Biochemist: The target is a YtkA-like domain-containing protein from Methylococcaceae, and the stretch shown may be just one domain of it. The binder is a 66-residue minibinder. Every structure here, and every effect on binding, comes from a prediction model and not from a laboratory measurement.
Target: MNKSTLKKNFITVSLLGVFVYTGSATAHDINGALGKAAGATDYYQVECFDDGAGAADHLVVEIKDLAPVASPLISVQVTKGIIAKNSTDAVDGNATYSPTLTVNGGNGSYYLIVDKTAAKAETYNLQIHCETSAGLHTGTSEPALLQNQ
Starting binder: VYYYYYDEKIFYFRKPRSKSQLELRNQAIRRMIKEFAKQTGSSKVDYRIEDDDNSDEIKVILKAAA

Predicted structure:
């Protein structure tokens, strides 16, 4: 009399909860405008921080006149701590970004002043990136528009 | 006799063309004074502005003084 044993097949599948955090800070293009007045000035604050890629070493900034004409020229000044740097978009009938500014200010608050050289309304594109010393993108806040003229 | 160490830092700003630009420059200088005082350990930072009619920039000189 043969006793048969029931095979108990048990497959345990562990569900790995994968939480994908996709919050990369990619707010690096800003389309802005300056009004007609010669003294019209926009003002931004940008935070550099460690988002897990490492502490920021520097902020990279470029500016371009979106309607490239000989005048007015668009310029940006960046300050952080005891560092101040300037760049002006030299437009001679060509649409190009200004020379890249690299502001080695580490983590914290960077302040950007955007202005122009003459009394005419202009539009511009502003590109910004916070990078580690290895050139890796790290935490870059969406720029806070503190003044829009 | 007290012995003072002077540290100096130089910055350039675009010449202001409006009251708004002047105020933004002055805010930046105030922040820089605070940071320079912190970095040098000084209780007092003086600043001076040099203006060159042939330049579109002004020169700001910070000195950490006793």
């Amino acid at each position: 009399m043969n006793k048969s044993t029931l095979k108990k097949n048990f497959i345990t599948v562990s569900l790995l909860g994968v939480f994908v955090y996709t919050g990369s800070a990619t707010a690096h293009d800003i389309n802005g405008a300056l009004g007609k007045a010669a003294g019209a000035t926009d003002y931004y604050q940008v935070e550099c921080f460690d988002d897990g890629a490492g502490a920021a070493d520097h902020l990279v900034v470029e500016i371009k006149d979106l309607a490239p004409v000989a005048s007015p020229l668009i310029s940006v000044q960046v300050t952080k701590g005891i560092i101040a740097k300037n760049s002006t978009d030299a437009v001679d009938g060509n649409a190009t970004y200004s020379p890249t500014l690299t502001v080695n200010g580490g983590n914290g608050s960077y302040y950007l002043i955007v202005d122009k050289t003459a009394a005419k309304a202009e539009t511009y594109n502003l590109q910004i990136h916070c990078e580690t010393s290895a050139g890796l993108h790290t935490g870059t806040s969406e720029p806070a528009l503190l003044q829009n003229q | 006799v007290y012995y003072y160490y002077y540290d100096e830092k130089i910055f350039y700003f675009r010449k202001p063309r409006s009251k708004s630009q002047l105020e933004l420059r002055n805010q930046a200088i105030r922040r820089m004074i605070k940071e320079f005082a912190k970095q040098t350990g000084s209780s007092k930072v003086d600043y001076r502005i040099e203006d060159d009619d042939n330049s579109d920039e002004i020169k700001v000189i910070l000195k950490a003084a006793a």
Where does the binder sit?

Structural biologist: On a face built mostly of target strands. Its nonpolar part includes the target's Y43, I82, A84 and I113, with T79 among them; polar groups such as T41, S75, N86 and T88 lie around it. The binder covers this with its first strand, the loop after it and its first helix, while E57 on its third strand hydrogen-bonds to target N86. The starting design is the first template.

Biochemist: Begin with E35→D, on the binder's helix. E35 rests against G81 and I82 of the target. Does a shorter acid serve as well?

Structural biologist: The mutant ranks worse, so the template stays. D35 still meets G81 but loses I82. The charge is unchanged, so the likely problem is reach: aspartate is one carbon shorter.

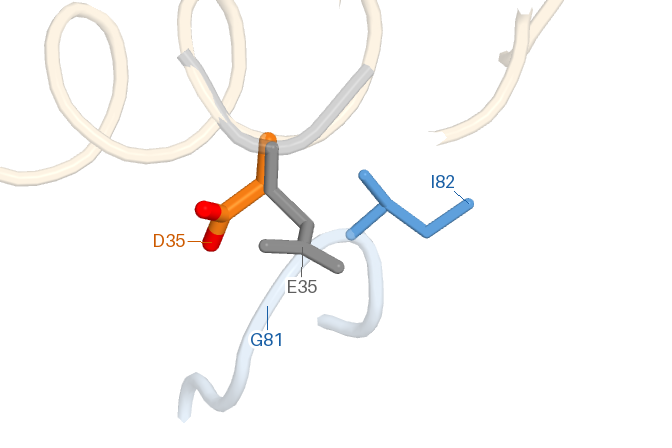
E35→D on the binder, with target residues G81 and I82; the old side chain is gray, the new one orange and the target blue. Dashes in these pictures mark polar contacts in a single prediction; the discussion ignores those that don't recur across predictions.

Biochemist: Next, a double mutant, K9→T/M32→A. K9, on the first strand, lies against I82; M32, on the helix, covers T79 and A84. What happens when both side chains shrink?

Structural biologist: Predicted affinity increases, and this mutant becomes the template. T9 keeps I82, A32 now touches I82 too, and F13 gains I113, though Q39 lets go of I82. Smaller side chains may let the binder settle closer, but the pair can't tell us which edit helps.

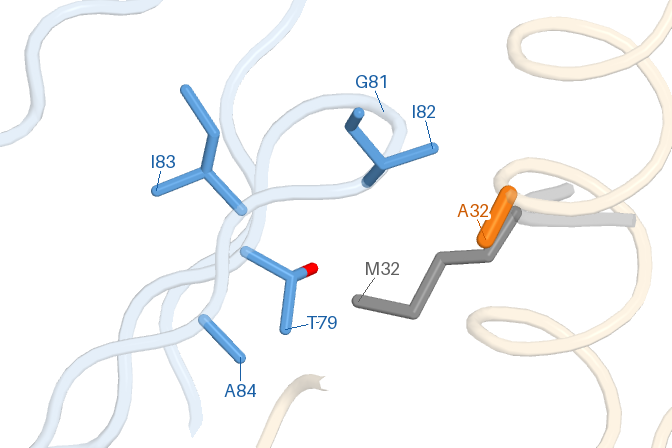
M32→A on the binder, with target residues T79, G81, I82, I83 and A84.

Biochemist: On that new template, take R14→G/L24→H. R14 hydrogen-bonds through its side chain to S75, N86 and T88, and through its backbone to Q77. L24 packs against Y43 and I113. Can the interface spare both?

Structural biologist: Together they are predicted to be very harmful, and the template is kept. The model finds no placement it trusts, so there are no new contacts to read. Glycine removes a whole side chain and histidine puts a more polar one in a nonpolar spot; either could be to blame.

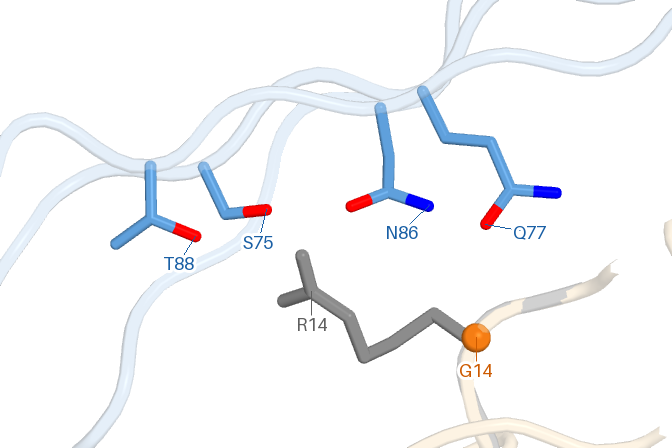
R14→G laid onto the earlier design's pose, with target residues S75, Q77, N86 and T88.

Biochemist: What about A28→M/E57→I? A28 only grazes T79 and G81 from the helix, while E57 holds its hydrogen bond to N86.

Structural biologist: This one ranks far worse, and the template stands. M28 does gain contact with Y43, T79 and I113, but I57 has no lasting contact with the target. Isoleucine can't replace glutamate's hydrogen bond, which may be part of the cost; the two edits aren't separated.

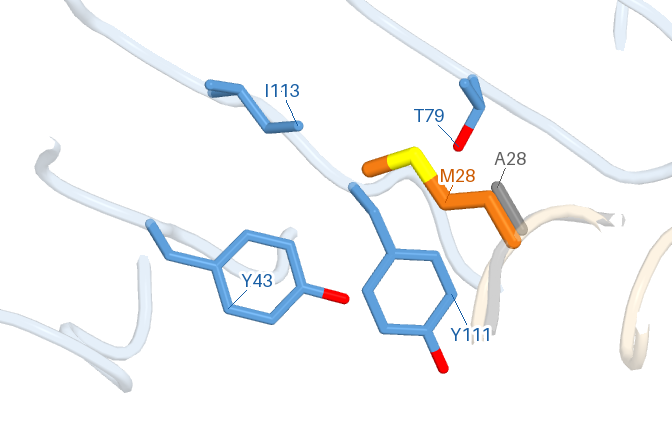
A28→M on the binder, with target residues Y43, T79, Y111 and I113.

Biochemist: Now a single edit at the start of the helix, Q21→R. Q21 hydrogen-bonds to T41 and D115 and packs on both. Would a positive charge suit D115?

Structural biologist: Charge alone would suggest so, yet predicted affinity decreases sharply and the template is unchanged. No reliable pose emerges, so the contacts don't explain the loss. Arginine's extra length may simply not fit there.

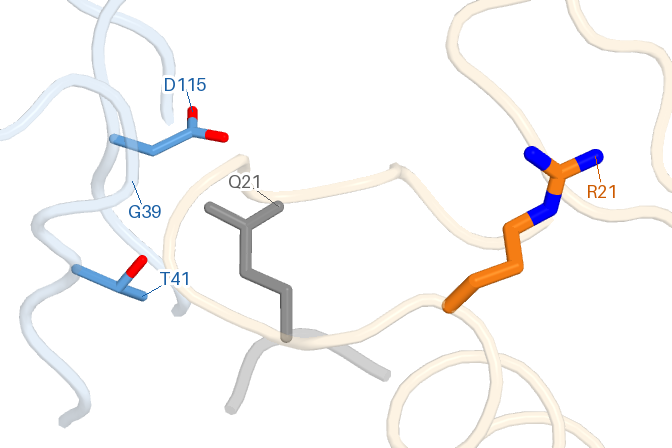
Q21→R laid onto the earlier design's pose, with target residues G39, T41 and D115.

Biochemist: And S18→P, in the loop between strand and helix? S18 sits against G39 of the target.

Structural biologist: It is predicted to be strongly harmful, so S18 remains. Again the model offers no dependable pose. Proline's ring restricts the backbone, and this loop may need a shape that proline disfavors.

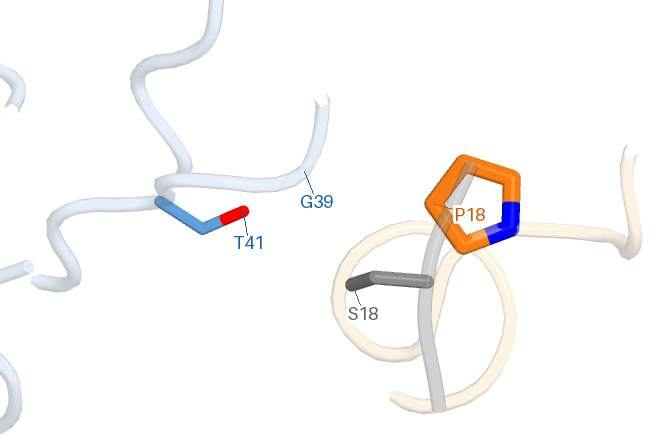
S18→P laid onto the earlier design's pose, with target residues G39 and T41.

Biochemist: Back to position 14, this time alone: R14→L. That gives up the side-chain hydrogen bonds to S75, N86 and T88. How much do they matter?

Structural biologist: Surprisingly little: the edit looks harmless, ranking level with the template, which is retained. L14 keeps the backbone hydrogen bond to Q77 and packs on Q77 and N86. A28 gains T79, while F13 loses I113. Leucine's nonpolar packing may make up for the lost polar contacts.

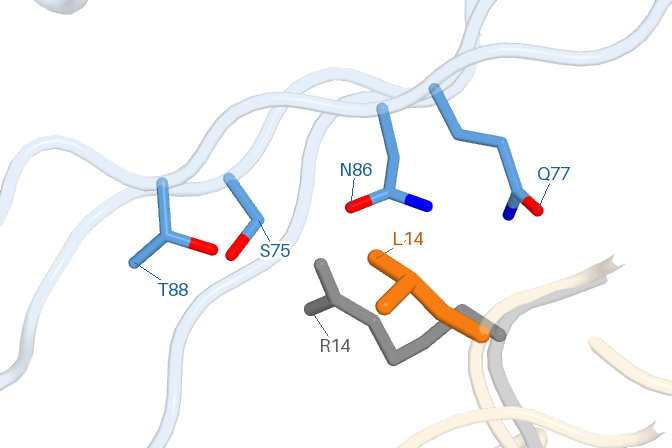
R14→L on the binder, with target residues S75, Q77, N86 and T88.

Biochemist: Suppose aromatics go in at two places, R14→F/Q21→W. The old pair supplies R14's hydrogen bonds to S75, Q77, N86 and T88, and Q21's to T41 and D115.

Structural biologist: The pair ranks worse, and the template holds. F14 packs on S75 and N86. W21 packs on Q77, I113 and D115 and hydrogen-bonds to D115, but T41 is lost, as is F13's contact with I113. Two bulky rings may fit poorly beside these polar residues, though the shares of blame are unknown.

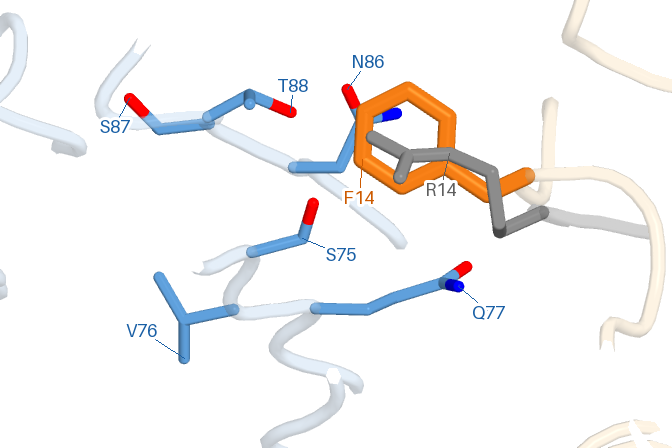
R14→F on the binder, with target residues S75, V76, Q77, N86, S87 and T88.

Biochemist: R31, further along the helix, lies against the ring of Y111. What does R31→A do?

Structural biologist: Predicted affinity decreases, so the arginine stays in the template. A31 has no steady partner on the target, and on the first strand F11 loses A84 and F13 loses I113. Alanine is probably too short to cover Y111.

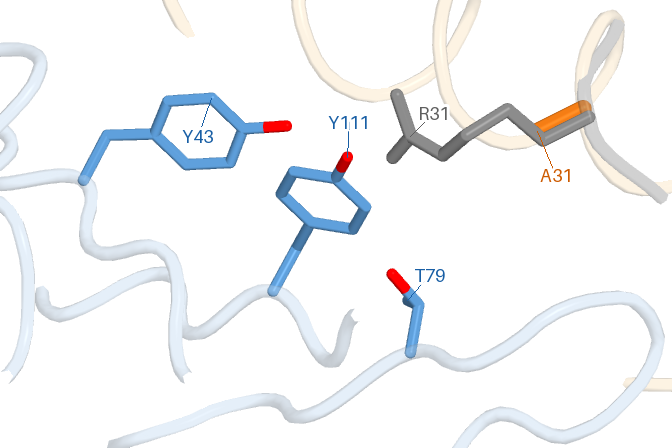
R31→A on the binder, with target residues Y43, T79 and Y111.

Biochemist: Would a larger nonpolar residue do better there, as in R31→V? The contact at stake is the same one, with Y111.

Structural biologist: It ranks worse as well, and the template doesn't change. V31 makes only slight contact with G81. F13 picks up A84 but drops I113, F11 loses A84 and T9 loses I82. Valine, too, is much shorter than arginine, so reach is again the likely shortfall.

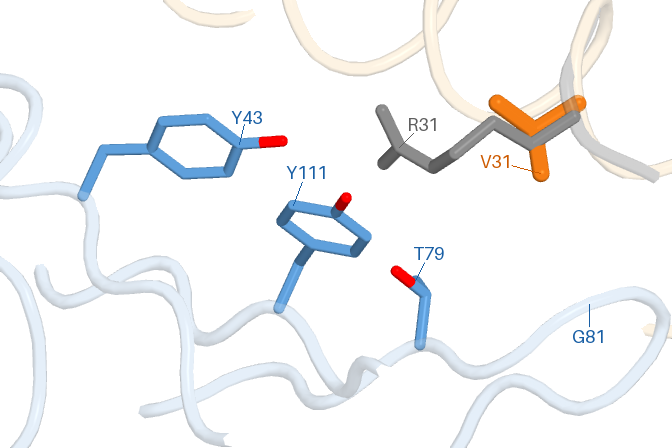
R31→V on the binder, with target residues Y43, T79, G81 and Y111.

Biochemist: Near the end of the helix, Q39 makes only a faint contact with I82. Does Q39→L add anything?

Structural biologist: It changes almost nothing; the edit is predicted to be harmless, and the template carries on. L39 packs on I82 more firmly, as a nonpolar side chain might, but T9 loses its own contact there. The two shifts may offset each other.

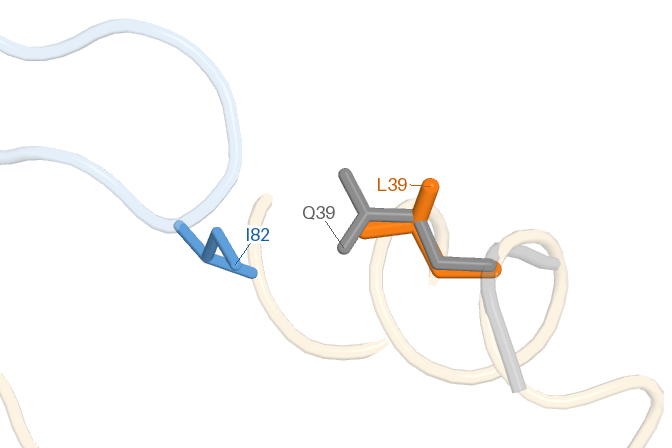
Q39→L on the binder, with target residue I82.

Biochemist: Then F11→L/A32→K. F11 packs on I82 and A84, and A32 on I82.

Structural biologist: The mutant ranks worse, leaving the template in place. The binder takes a different pose: L11 packs on F49 and S141, while K32 packs on F49 and forms a salt bridge with E47. A long, charged lysine may be unwelcome beside I82, but with both edits present that remains a guess.

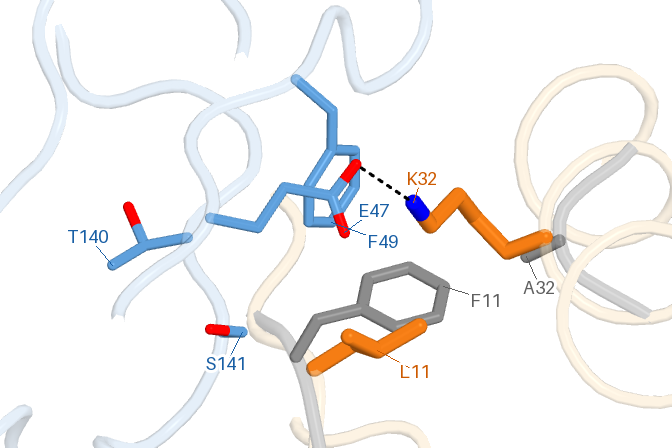
F11→L/A32→K in its new pose with the old binder laid on, and target residues E47, F49, T140 and S141.

Biochemist: Position 32 alone, then: A32→L. It swaps a small nonpolar residue on I82 for a larger one.

Structural biologist: That is predicted to be very harmful, so A32 is kept. L32 still packs on I82, F13 gains A84 and Q39 gains I82, while T9 loses I82 and F13 loses I113. The contact list doesn't account for so large a drop; leucine's bulk may be crowding the helix against the target.

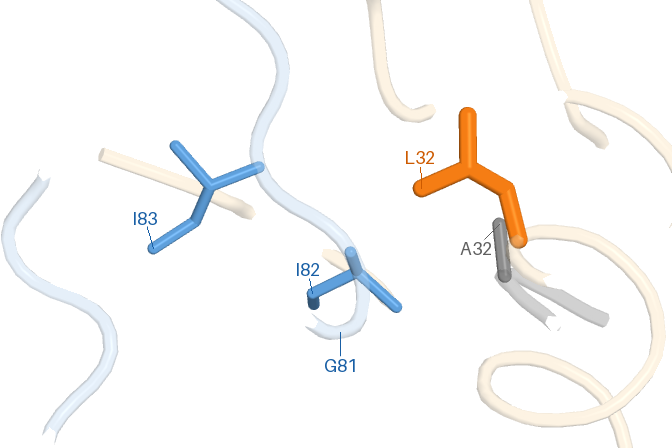
A32→L on the binder, with target residues G81, I82 and I83.

Biochemist: What if the first strand loses a ring, with F13→G? F13 packs on Q77, T79 and I113.

Structural biologist: Predicted affinity falls steeply, and the template keeps F13. The model reaches no convincing pose. Glycine has no side chain to fill the space of the ring, which probably removes a good deal of packing.

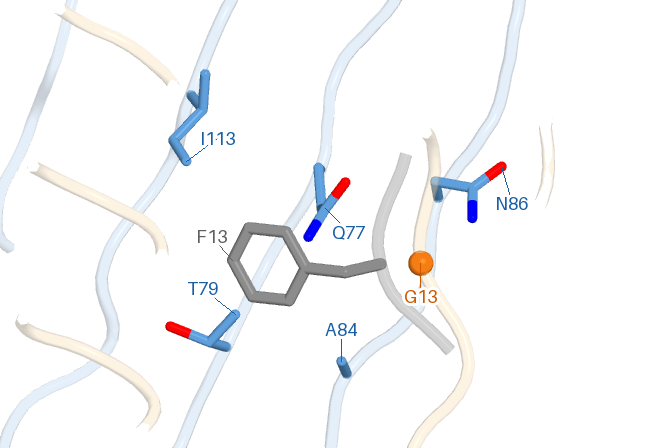
F13→G laid onto the earlier design's pose, with target residues Q77, T79, A84, N86 and I113.

Biochemist: Another double on the helix: Q21→M/F36→N. Q21 holds T41 and D115, and F36 packs on I82.

Structural biologist: It ranks far worse, and the template is untouched. No trustworthy pose comes out. Methionine can't make glutamine's side-chain hydrogen bonds, and asparagine is a small polar stand-in for a ring on I82. Both may hurt, but this mutant can't divide the loss.

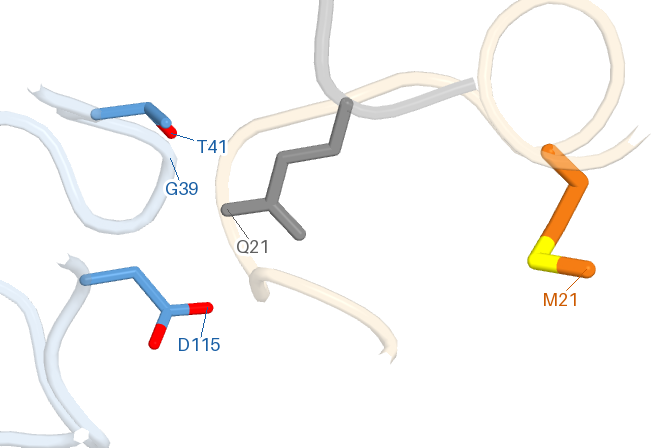
Q21→M laid onto the earlier design's pose, with target residues G39, T41 and D115.

Biochemist: And F11→M by itself? F11 packs on I82 and A84.

Structural biologist: Predicted affinity increases, and this mutant becomes the template. M11 keeps both contacts. Next to it, the backbone of Y12 now hydrogen-bonds with the backbone of A84 and also to N86, and F13 gains A84 while leaving Q77 and I113. Methionine's flexible, nonpolar chain may let the strand sit better.

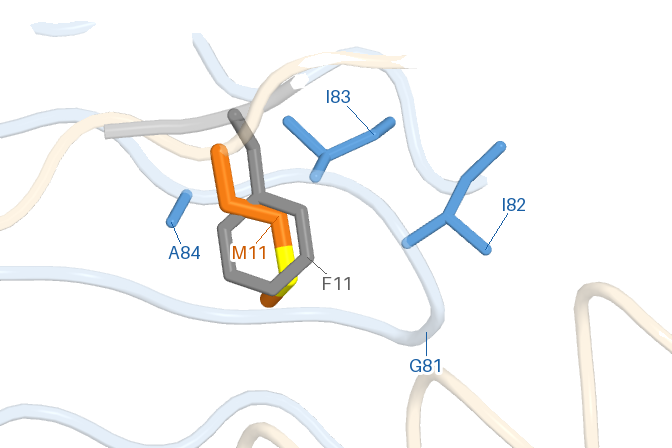
F11→M on the binder, with target residues G81, I82, I83 and A84.

Biochemist: So which design comes out on top?

Structural biologist: This last one, which carries K9→T, M32→A and F11→M. It ranks far better than the starting design, and its interface is modelled with confidence.
Final binder: VYYYYYDETIMYFRKPRSKSQLELRNQAIRRAIKEFAKQTGSSKVDYRIEDDDNSDEIKVILKAAA

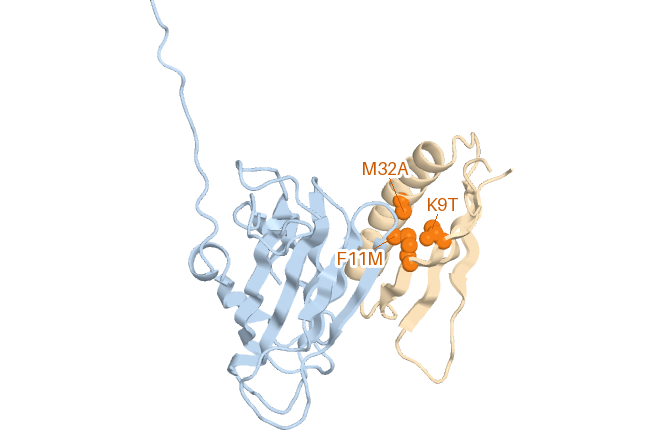
The whole final complex, with the target in pale blue, the binder in pale orange and the side chains that differ from the start as orange spheres.

Biochemist: What, then, does this target want from a binder?

Structural biologist: Around I82 and A84, the predictions favor nonpolar side chains that fit closely: methionine at 11 and a small alanine at 32, where leucine is much worse. F13 should keep its bulk, since glycine there is very harmful. T9 arrived together with A32, so its own value is unproven.

Biochemist: And the polar positions?

Structural biologist: Keep Q21, which reaches both T41 and D115; arginine fails there alone, and tryptophan and methionine fail in company. Keep R31 over Y111, because alanine and valine both rank worse, and E35 over the shorter aspartate. Avoid proline at 18. Positions 14 and 39 are more forgiving, as each accepts leucine.

Biochemist: What stays open?

Structural biologist: L24, A28, F36 and E57 were changed only alongside other residues. Keeping them is the cautious choice: L24 on Y43 and I113, A28 by T79, F36 on I82, and E57 bonded to N86. Whether any of these designs really binds is still unknown.